The antibody covered a patch on the EIIA domain of the Escherichia coli beta-glucoside-specific PTS component EIIBCA. Its floor is made of strands bearing leucines, a histidine and a proline, bordered by an exposed phenylalanine and by loops and a short helix that mix aliphatic and charged side chains.

Target sequence: DTTFASGLLGKGIAILPSVGEVRSPVAGRIASLFATLHAIGIESDDGVEILIHVGIDTVKLDGKFFSAHVNVGDKVNTGDRLISFDIPAIREAGFDLTTPVLISN

Starting Fv sequences: VH: EVQLVQSGAEVKKPGSSVKVSCKASGYDFSNYSISWVRQAPGQGLEWMGEISLIFDRTYYAQKFQGRVTITADESTSTAYMELSSLRSEDTAVYYCARGILPHDYFDYWGQGTLVTVSS VL: NFMLTQPHSVSESPGKTVTISCTRSSGSIGSQEVQWYQQRPGSAPTTVIYRNSNRPSGVPDRFSGSIDSSSNSASLTISGLKTEDEADYYCQSFDSSADDLVFGGGTKLTVL

Here is the predicted structure of the unmutated complex.
Amino acid sequence: DTTFASGLLGKGIAILPSVGEVRSPVAGRIASLFATLHAIGIESDDGVEILIHVGIDTVKLDGKFFSAHVNVGDKVNTGDRLISFDIPAIREAGFDLTTPVLISN
Amino acid sequence: EVQLVQSGAEVKKPGSSVKVSCKASGYDFSNYSISWVRQAPGQGLEWMGEISLIFDRTYYAQKFQGRVTITADESTSTAYMELSSLRSEDTAVYYCARGILPHDYFDYWGQGTLVTVSS
Amino acid sequence: NFMLTQPHSVSESPGKTVTISCTRSSGSIGSQEVQWYQQRPGSAPTTVIYRNSNRPSGVPDRFSGSIDSSSNSASLTISGLKTEDEADYYCQSFDSSADDLVFGGGTKLTVL
């Protein structure tokens, strides 16, 4: 149910999702969740900070087409569902779903 | 320690341009964004635009579209804001501010650069 | 396009609690995050609340932020007021329709 395709962008890894959900790549704790639900930060158990940003400029959707399944502070395991989103609706609204995945520490 | 150090105050004539610099240190410049926010004397804060180095994109407030150019030089960790066709109402303190993602909150601010536009 | 409206000024005595409101004129306050910035005279702003209710490192826990959907507003609450809290305070949110980071007009807090 995940994910694919990455290219080296020079600054991080980008994924083009085939399934409308983000699952945790690590065991850890939710460090941040945007009110618009398009981006989420996880701090892994070994201290790596990961930021996943679903799509480009998707903050402009005002939270439409995104749902969160976790809260800031929640403990998570690898594979736990974090965010779901509606791929067809987001594309119809004119947004690119290329999803940067960044190590922020 | 994260620092944003801006260039010094400028006095400009109407119709000219100004270019303000914002030199970043203490963090990986290429992983963040820099916004420009101005404040006219006795007035509130006004966002002008932003450059996101992660997304390699530049965003402009509609009010300033066509007059402002925001750039960055990653080799010197410096962002720039150039405002053209200056008018007296452009007299303001210009701040740079760091964010992580575009349209995000600002966690560090530069000290401000006063630009005075007078004849 | 929306505006964020703040009272022009508020005042309160040391040790007391003050709340500064930030009302959004159209669309839901909850559709985008609200930030709060403090600006002391002659200084650059600093962030005291981000993403509605989070405090940056170094900001005392007597600063808190909240959202009220019924009044379509955000609030900054400062308890245990100290004279050093005397400053201008700005709320800020993103206007997706205008592609603009909107600031409120600012509130001058006087600590008497």

All structures and outcomes here were computed, and none was measured at the bench. Numbering runs sequentially along each chain. Antibody residues are marked heavy or light, and the rest belong to the target. Each round mutated the best design so far, the template, and was compared with it.

Round 1 made light S31N, E33Y and N52A. Light Ser31 had rested on Asp62, light Glu33 had contacted Phe34 and hydrogen-bonded to the Ala35 backbone, and light Asn52 had grazed Ala35. The variant was predicted to keep about the same affinity and was not adopted. The pose shifted: light Tyr33 lay against Ser32 and Phe34 and bonded to the Leu33 backbone, perhaps offsetting lost heavy-chain contacts with Phe34.

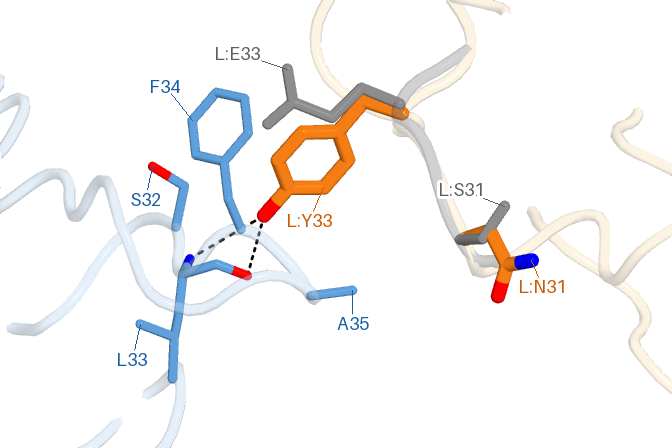
Light E33Y and S31N near Ser32, Leu33, Phe34 and Ala35, with the old binder overlaid on the new pose, old side chains gray, new ones orange and target residues blue. Throughout, dashed lines are the polar contacts of just the one model drawn; a bond that most other predictions lack is treated as absent in the text.

Round 2 combined heavy F55I and D104M with light D99E. Heavy Phe55 had touched His53 and Pro100, heavy Asp104 had met Phe34, and light Asp99 had paired with Lys60. The modelled interaction probably suffered, so the template stayed. Heavy Ile55 moved to Leu9 and Ile56, while heavy Met104 touched Phe34 and His38. Light Glu99 kept the salt bridge but approached Asp57, so charge repulsion may have added to the loss of aromatic packing.

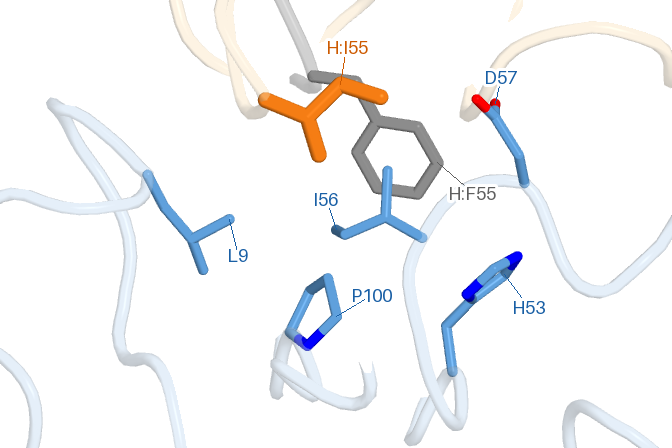
Heavy F55I among Leu9, His53, Ile56 and Pro100.

Round 3 introduced heavy I100L with light S96I and A98L. Heavy Ile100 in CDR-H3 had scarcely reached Leu51, light Ser96 had touched Lys60 and hydrogen-bonded to Asp62, and light Ala98 had no steady partner. Here predicted binding improved greatly, and this became the template. Heavy Leu100 settled against Leu51, Leu102 and Ser104, suggesting that branching farther from the backbone suited the hydrophobic floor. Light Ile96 lay against Lys60 and Asp62, and light Leu98 stayed free. The three contributions could not be separated.

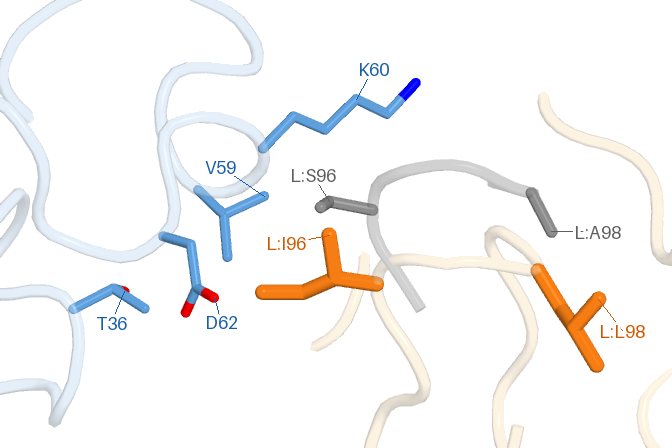
Light S96I and A98L shown with Thr36, Val59, Lys60 and Asp62.

Round 4 made heavy N31E, F55N and L100F. Heavy Asn31 had brushed Leu9 through Lys11, heavy Phe55 had covered His53 and Ile56, and heavy Leu100 had sat on the floor. There was reason to expect far weaker binding. No reliable pose emerged, so crowding by heavy Phe100 and the loss of the heavy Phe55 ring were only possible explanations.

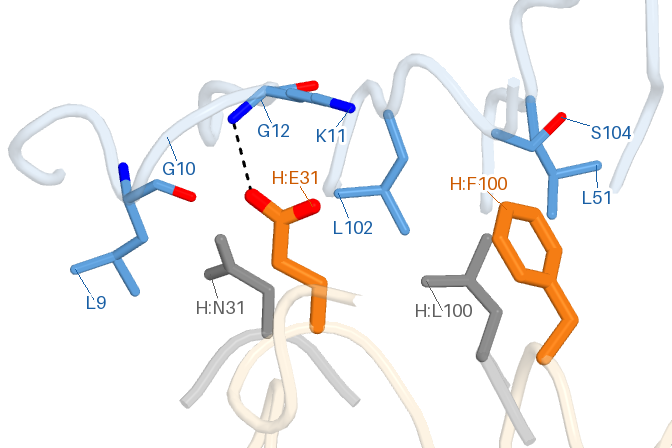
Heavy L100F and N31E shown with Leu9 through Gly12, Leu51, Leu102 and Ser104.

Round 5 paired heavy L101F with light Q32S. Heavy Leu101 had contacted Phe34, Leu51 and His53, whereas light Gln32 had only skimmed Ala35, Thr36 and Val59. By the model's account, the pair likely had little effect on binding, and the template stood. Heavy Phe101 kept Leu51 and His53 and exchanged Phe34 for Pro100 and Leu102, plausibly an even trade. Light Ser32 just reached Ala35.

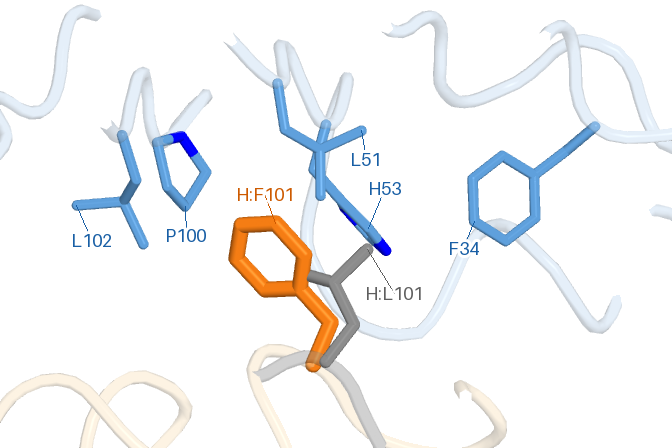
Heavy L101F among Phe34, Leu51, His53, Pro100 and Leu102.

Round 6 tried heavy Y32D and L101Y with light E33M. Heavy Tyr32 had hydrogen-bonded to Lys11, heavy Leu101 had spanned Phe34, Leu51 and His53, and light Glu33 had held the Ala35 backbone. The variant was predicted to lose much affinity. Heavy Tyr101 found backbone hydrogen bonds at Leu51 and Pro100, but heavy Asp32 had no lasting contact and light Met33 kept only Phe34. The lost bonds, or the cost of burying a hydroxyl, may have outweighed the gains.

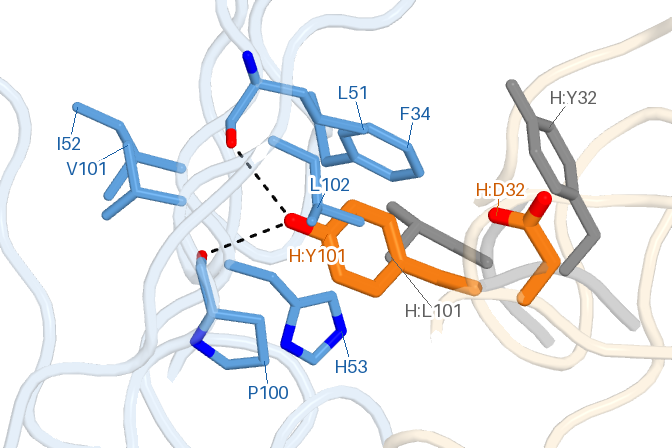
Heavy L101Y and Y32D shown with Phe34, Leu51, His53, Pro100 and Leu102.

Round 7 made light Q32Y, I96S and D99S. Light Gln32 had been loosely engaged near Val59, light Ile96 had leaned on Lys60 and Asp62, and light Asp99 had formed the Lys60 salt bridge. The computed interaction suffered badly. Light Tyr32 gained packing against Phe34, Thr36 and Val59, but the serines hardly reached Asp62 and Lys60, which likely loosened the hold on that charged edge.

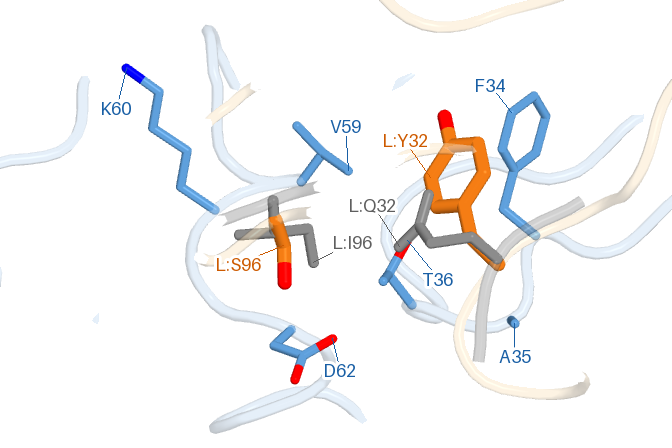
Light Q32Y and I96S near Phe34, Thr36, Val59, Lys60 and Asp62.

Round 8 combined heavy D28I and L101I with light Q32M. Heavy Asp28 had grazed Gly10, heavy Leu101 had touched Phe34, Leu51 and His53, and light Gln32 had skimmed Ala35, Thr36 and Val59. For this combination predicted binding improved, and it became the template. Heavy Ile101 retained Leu51 and His53, light Met32 settled onto Val59, and heavy Ile28 had no steady partner. A nonpolar side chain against valine may have helped, although it was not tested alone.

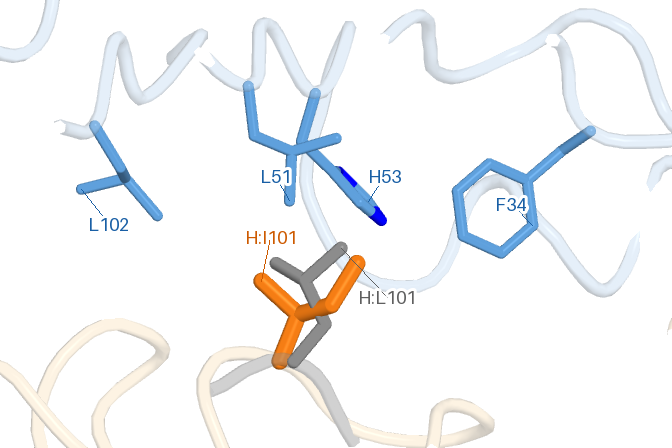
Heavy L101I among Phe34, Leu51, His53 and Leu102.

Round 9 made light N54E and I96S. Light Asn54 had hydrogen-bonded to the Ala31 backbone, and light Ile96 had contacted Lys60 and Asp62. The model gave reason to expect weaker binding. Light Glu54, lacking asparagine's amide donor, only brushed Ala31, and light Ser96 replaced packing with a hydrogen bond to Asp62. Either change could have been responsible.

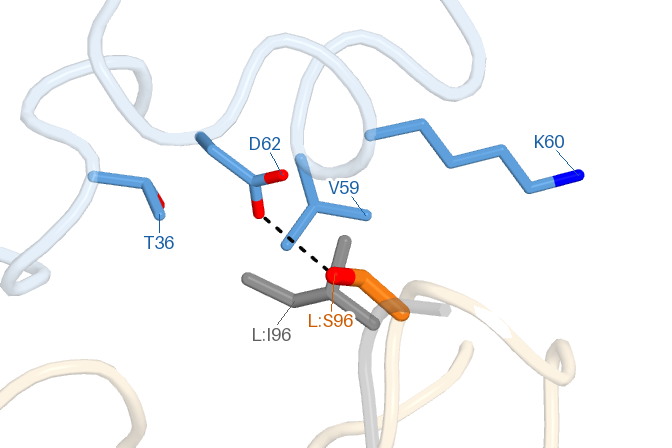
Light I96S near Thr36, Val59, Lys60 and Asp62.

Round 10 introduced heavy Y32Q and L100D with light R51N. Heavy Tyr32 had grazed Ile103, heavy Leu100 had covered Leu51, Leu102 and Ser104, and light Arg51 had bonded to Ser32 while lying against Phe34. According to the model, these mutations likely diminished binding severely. The antibody could not be placed reliably, leaving no contacts to interpret, though a carboxylate would be expected to suit a leucine floor poorly.

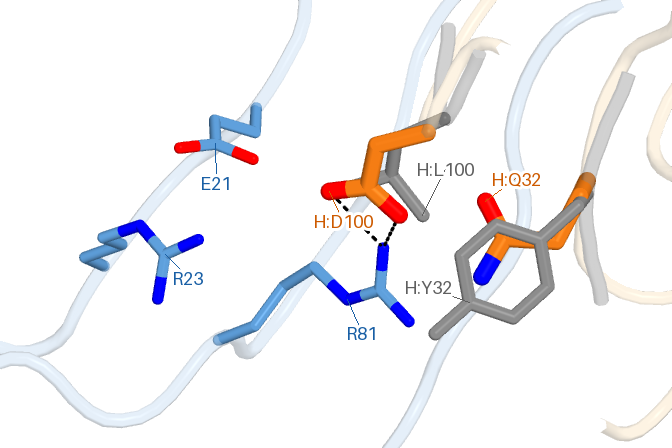
Heavy L100D and Y32Q with Glu21, Arg23 and Arg81, the old binder overlaid on the new pose.

Round 11 made heavy N31S and F55H. Heavy Asn31 had just reached Lys11, and heavy Phe55 had rested on His53 and Ile56. The variant was predicted to keep roughly the template's affinity and was not carried forward. Heavy His55 preserved both contacts, suggesting that another flat ring could serve, and heavy Ser31 bonded to the Gly7 backbone.

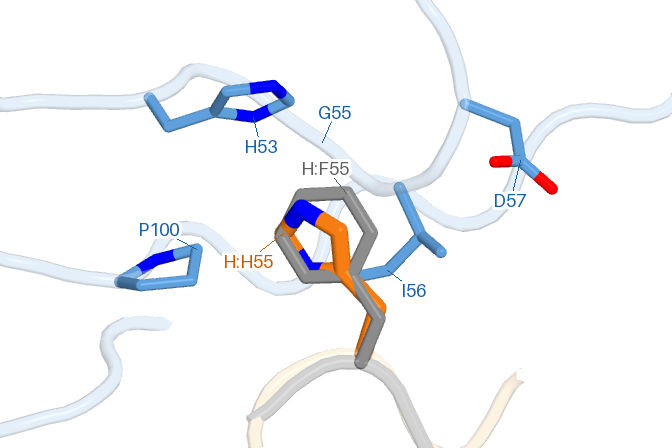
Heavy F55H near His53, Ile56, Asp57 and Pro100.

Round 12 paired heavy Y105W with light F94Y. Heavy Tyr105 had made no steady target contact, and light Phe94 had leaned on Val59. The modelled interaction benefited, and both mutations entered the template. Light Tyr94 still met Val59 and heavy Trp105 remained off the target, while Lys60 lost its contact with light Ile96 and regained its salt bridge with light Asp99. The mutated residues' own contacts did not explain the gain, which may have come through loop positioning.

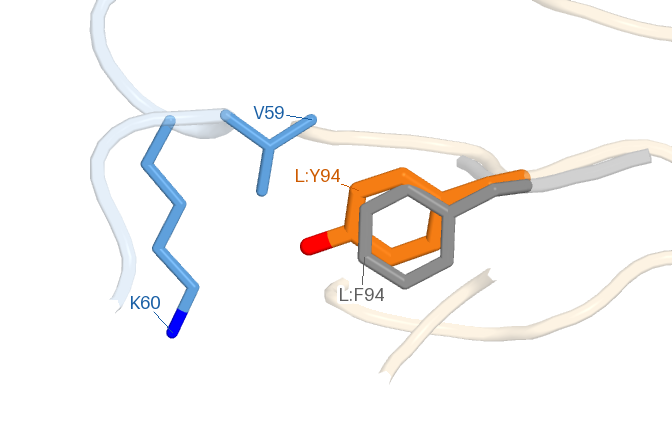
Light F94Y beside Val59 and Lys60.

Round 13 tried heavy I101L and D104E with light I96S. Heavy Ile101 had by now contacted Phe34 as well as Leu51 and His53, heavy Asp104 had met Phe34, and light Ile96 had touched Asp62. In this case predicted binding worsened sharply. Heavy Glu104 kept Phe34, but heavy Leu101 lost it and light Ser96 had no stable contact, so reduced packing at two sites was a plausible cause.

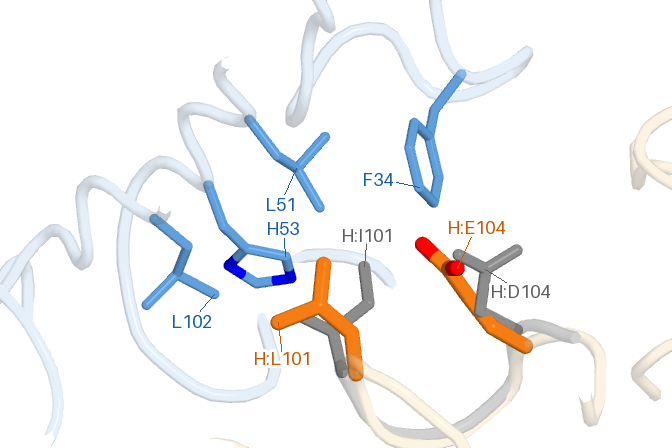
Heavy I101L and D104E with Phe34, Leu51, His53 and Leu102.

Round 14 combined heavy I54Y with light E33M. Heavy Ile54 had nestled among Leu8, Pro100 and Leu102, and light Glu33 had touched Phe34 and bonded to the Ala35 backbone. There were grounds to expect weaker binding. Heavy Tyr54 gave up Leu8 and bonded to the Ile13 and Ala14 backbone. Light Met33 again kept Phe34 without the Ala35 bond, a possible liability shared with round 6.

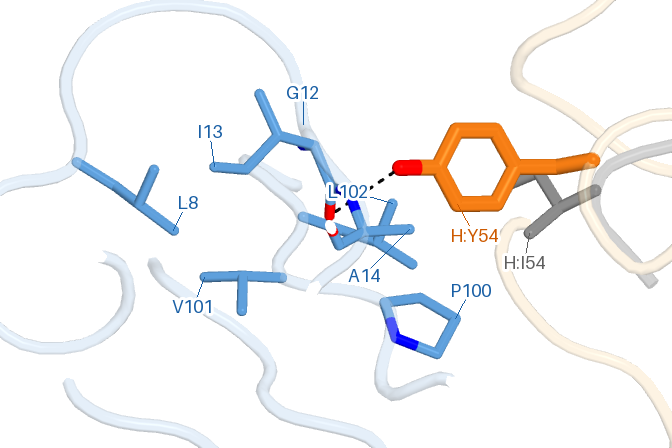
Heavy I54Y among Leu8, Ile13, Ala14, Pro100 and Leu102.

Round 15 made heavy S52A and I101L with light D99S. Heavy Ser52 had lacked a steady partner, heavy Ile101 had spanned Phe34, Leu51 and His53, and light Asp99 had paired with Lys60. The model indicated that binding likely diminished. Heavy Ala52 stayed free and heavy Leu101 kept the same neighbours, while light Ser99 offered Lys60 only a neutral hydrogen bond. Losing the charge pair was the simplest explanation, though not an isolated one.

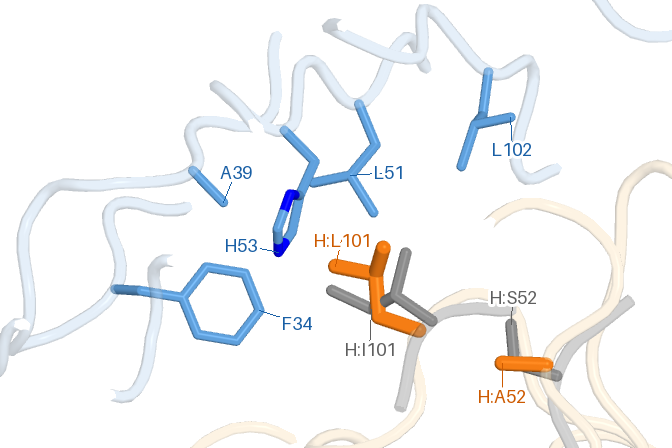
Heavy I101L and S52A shown with Phe34, Leu51, His53 and Leu102.

Round 16 introduced heavy F55E with light G30L and R51L. Heavy Phe55 had covered His53 and Ile56, light Gly30 had grazed Ala35, and light Arg51 had engaged Ser32 and Phe34. The variant was predicted to lose a great deal of affinity. Heavy Glu55 left His53 and bonded to the Asp57 backbone, close to that residue's own negative charge. Light Leu51 lost the Ser32 bond, and light Leu30 still only brushed Ala35. Repulsion and an accompanying loss of CDR-H3 contacts on the floor may both have contributed.

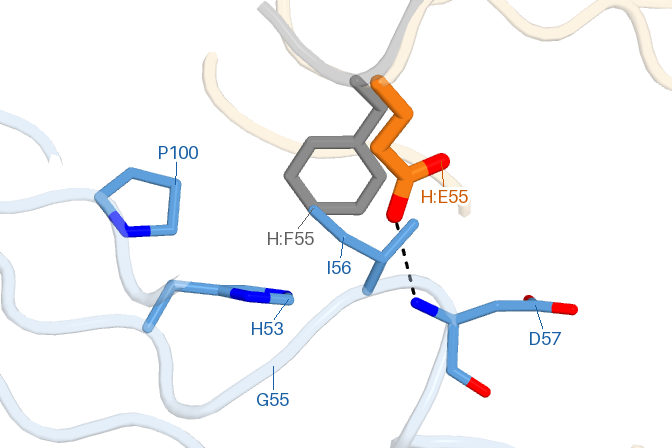
Heavy F55E near His53, Ile56, Asp57 and Pro100.

The best design was the round 12 template, predicted to bind far better than the start. It carried heavy D28I, I100L, L101I and Y105W, and light Q32M, F94Y, S96I and A98L.

Final Fv sequences: VH: EVQLVQSGAEVKKPGSSVKVSCKASGYIFSNYSISWVRQAPGQGLEWMGEISLIFDRTYYAQKFQGRVTITADESTSTAYMELSSLRSEDTAVYYCARGLIPHDWFDYWGQGTLVTVSS VL: NFMLTQPHSVSESPGKTVTISCTRSSGSIGSMEVQWYQQRPGSAPTTVIYRNSNRPSGVPDRFSGSIDSSSNSASLTISGLKTEDEADYYCQSYDISLDDLVFGGGTKLTVL

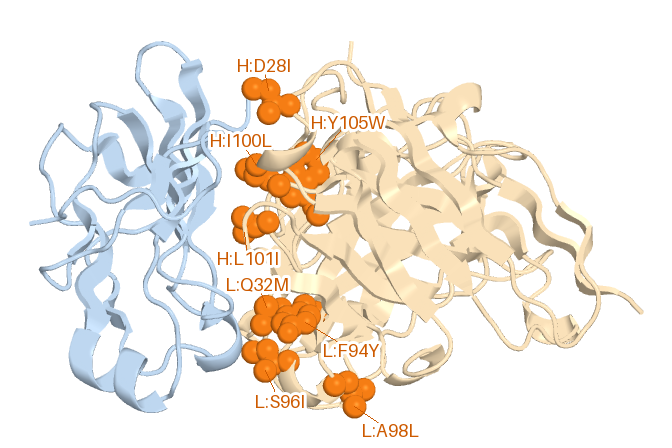
The final complex, with the target pale blue, the binder pale orange and side chains that differ from the start as orange spheres.

Mutations always came in groups, so preferences at single positions remained inferences. The predictions favored an aliphatic centre: heavy Leu100 on Leu51 and Leu102, heavy Ile101 on Phe34, Leu51 and His53, and heavy Ile54 on Leu8, Pro100 and Leu102. Beside it they favored a ring at heavy 55, phenylalanine or histidine, over His53 and Ile56.

Around the rim, they favored retaining complementary charges, heavy Arg57 with Asp57 and light Asp99 with Lys60, with heavy Tyr59 also bonding to Asp57. Light Glu33, light Arg51 and heavy Asp104 surrounded Phe34, while light Tyr94 and light Ile96 supplied packing at Val59 and Asp62. The predictions disfavored combinations that put carboxylates at heavy 55 or 100, shrank light 96 or 99 to serine, or removed the hydrogen bonds at light 33 or 51.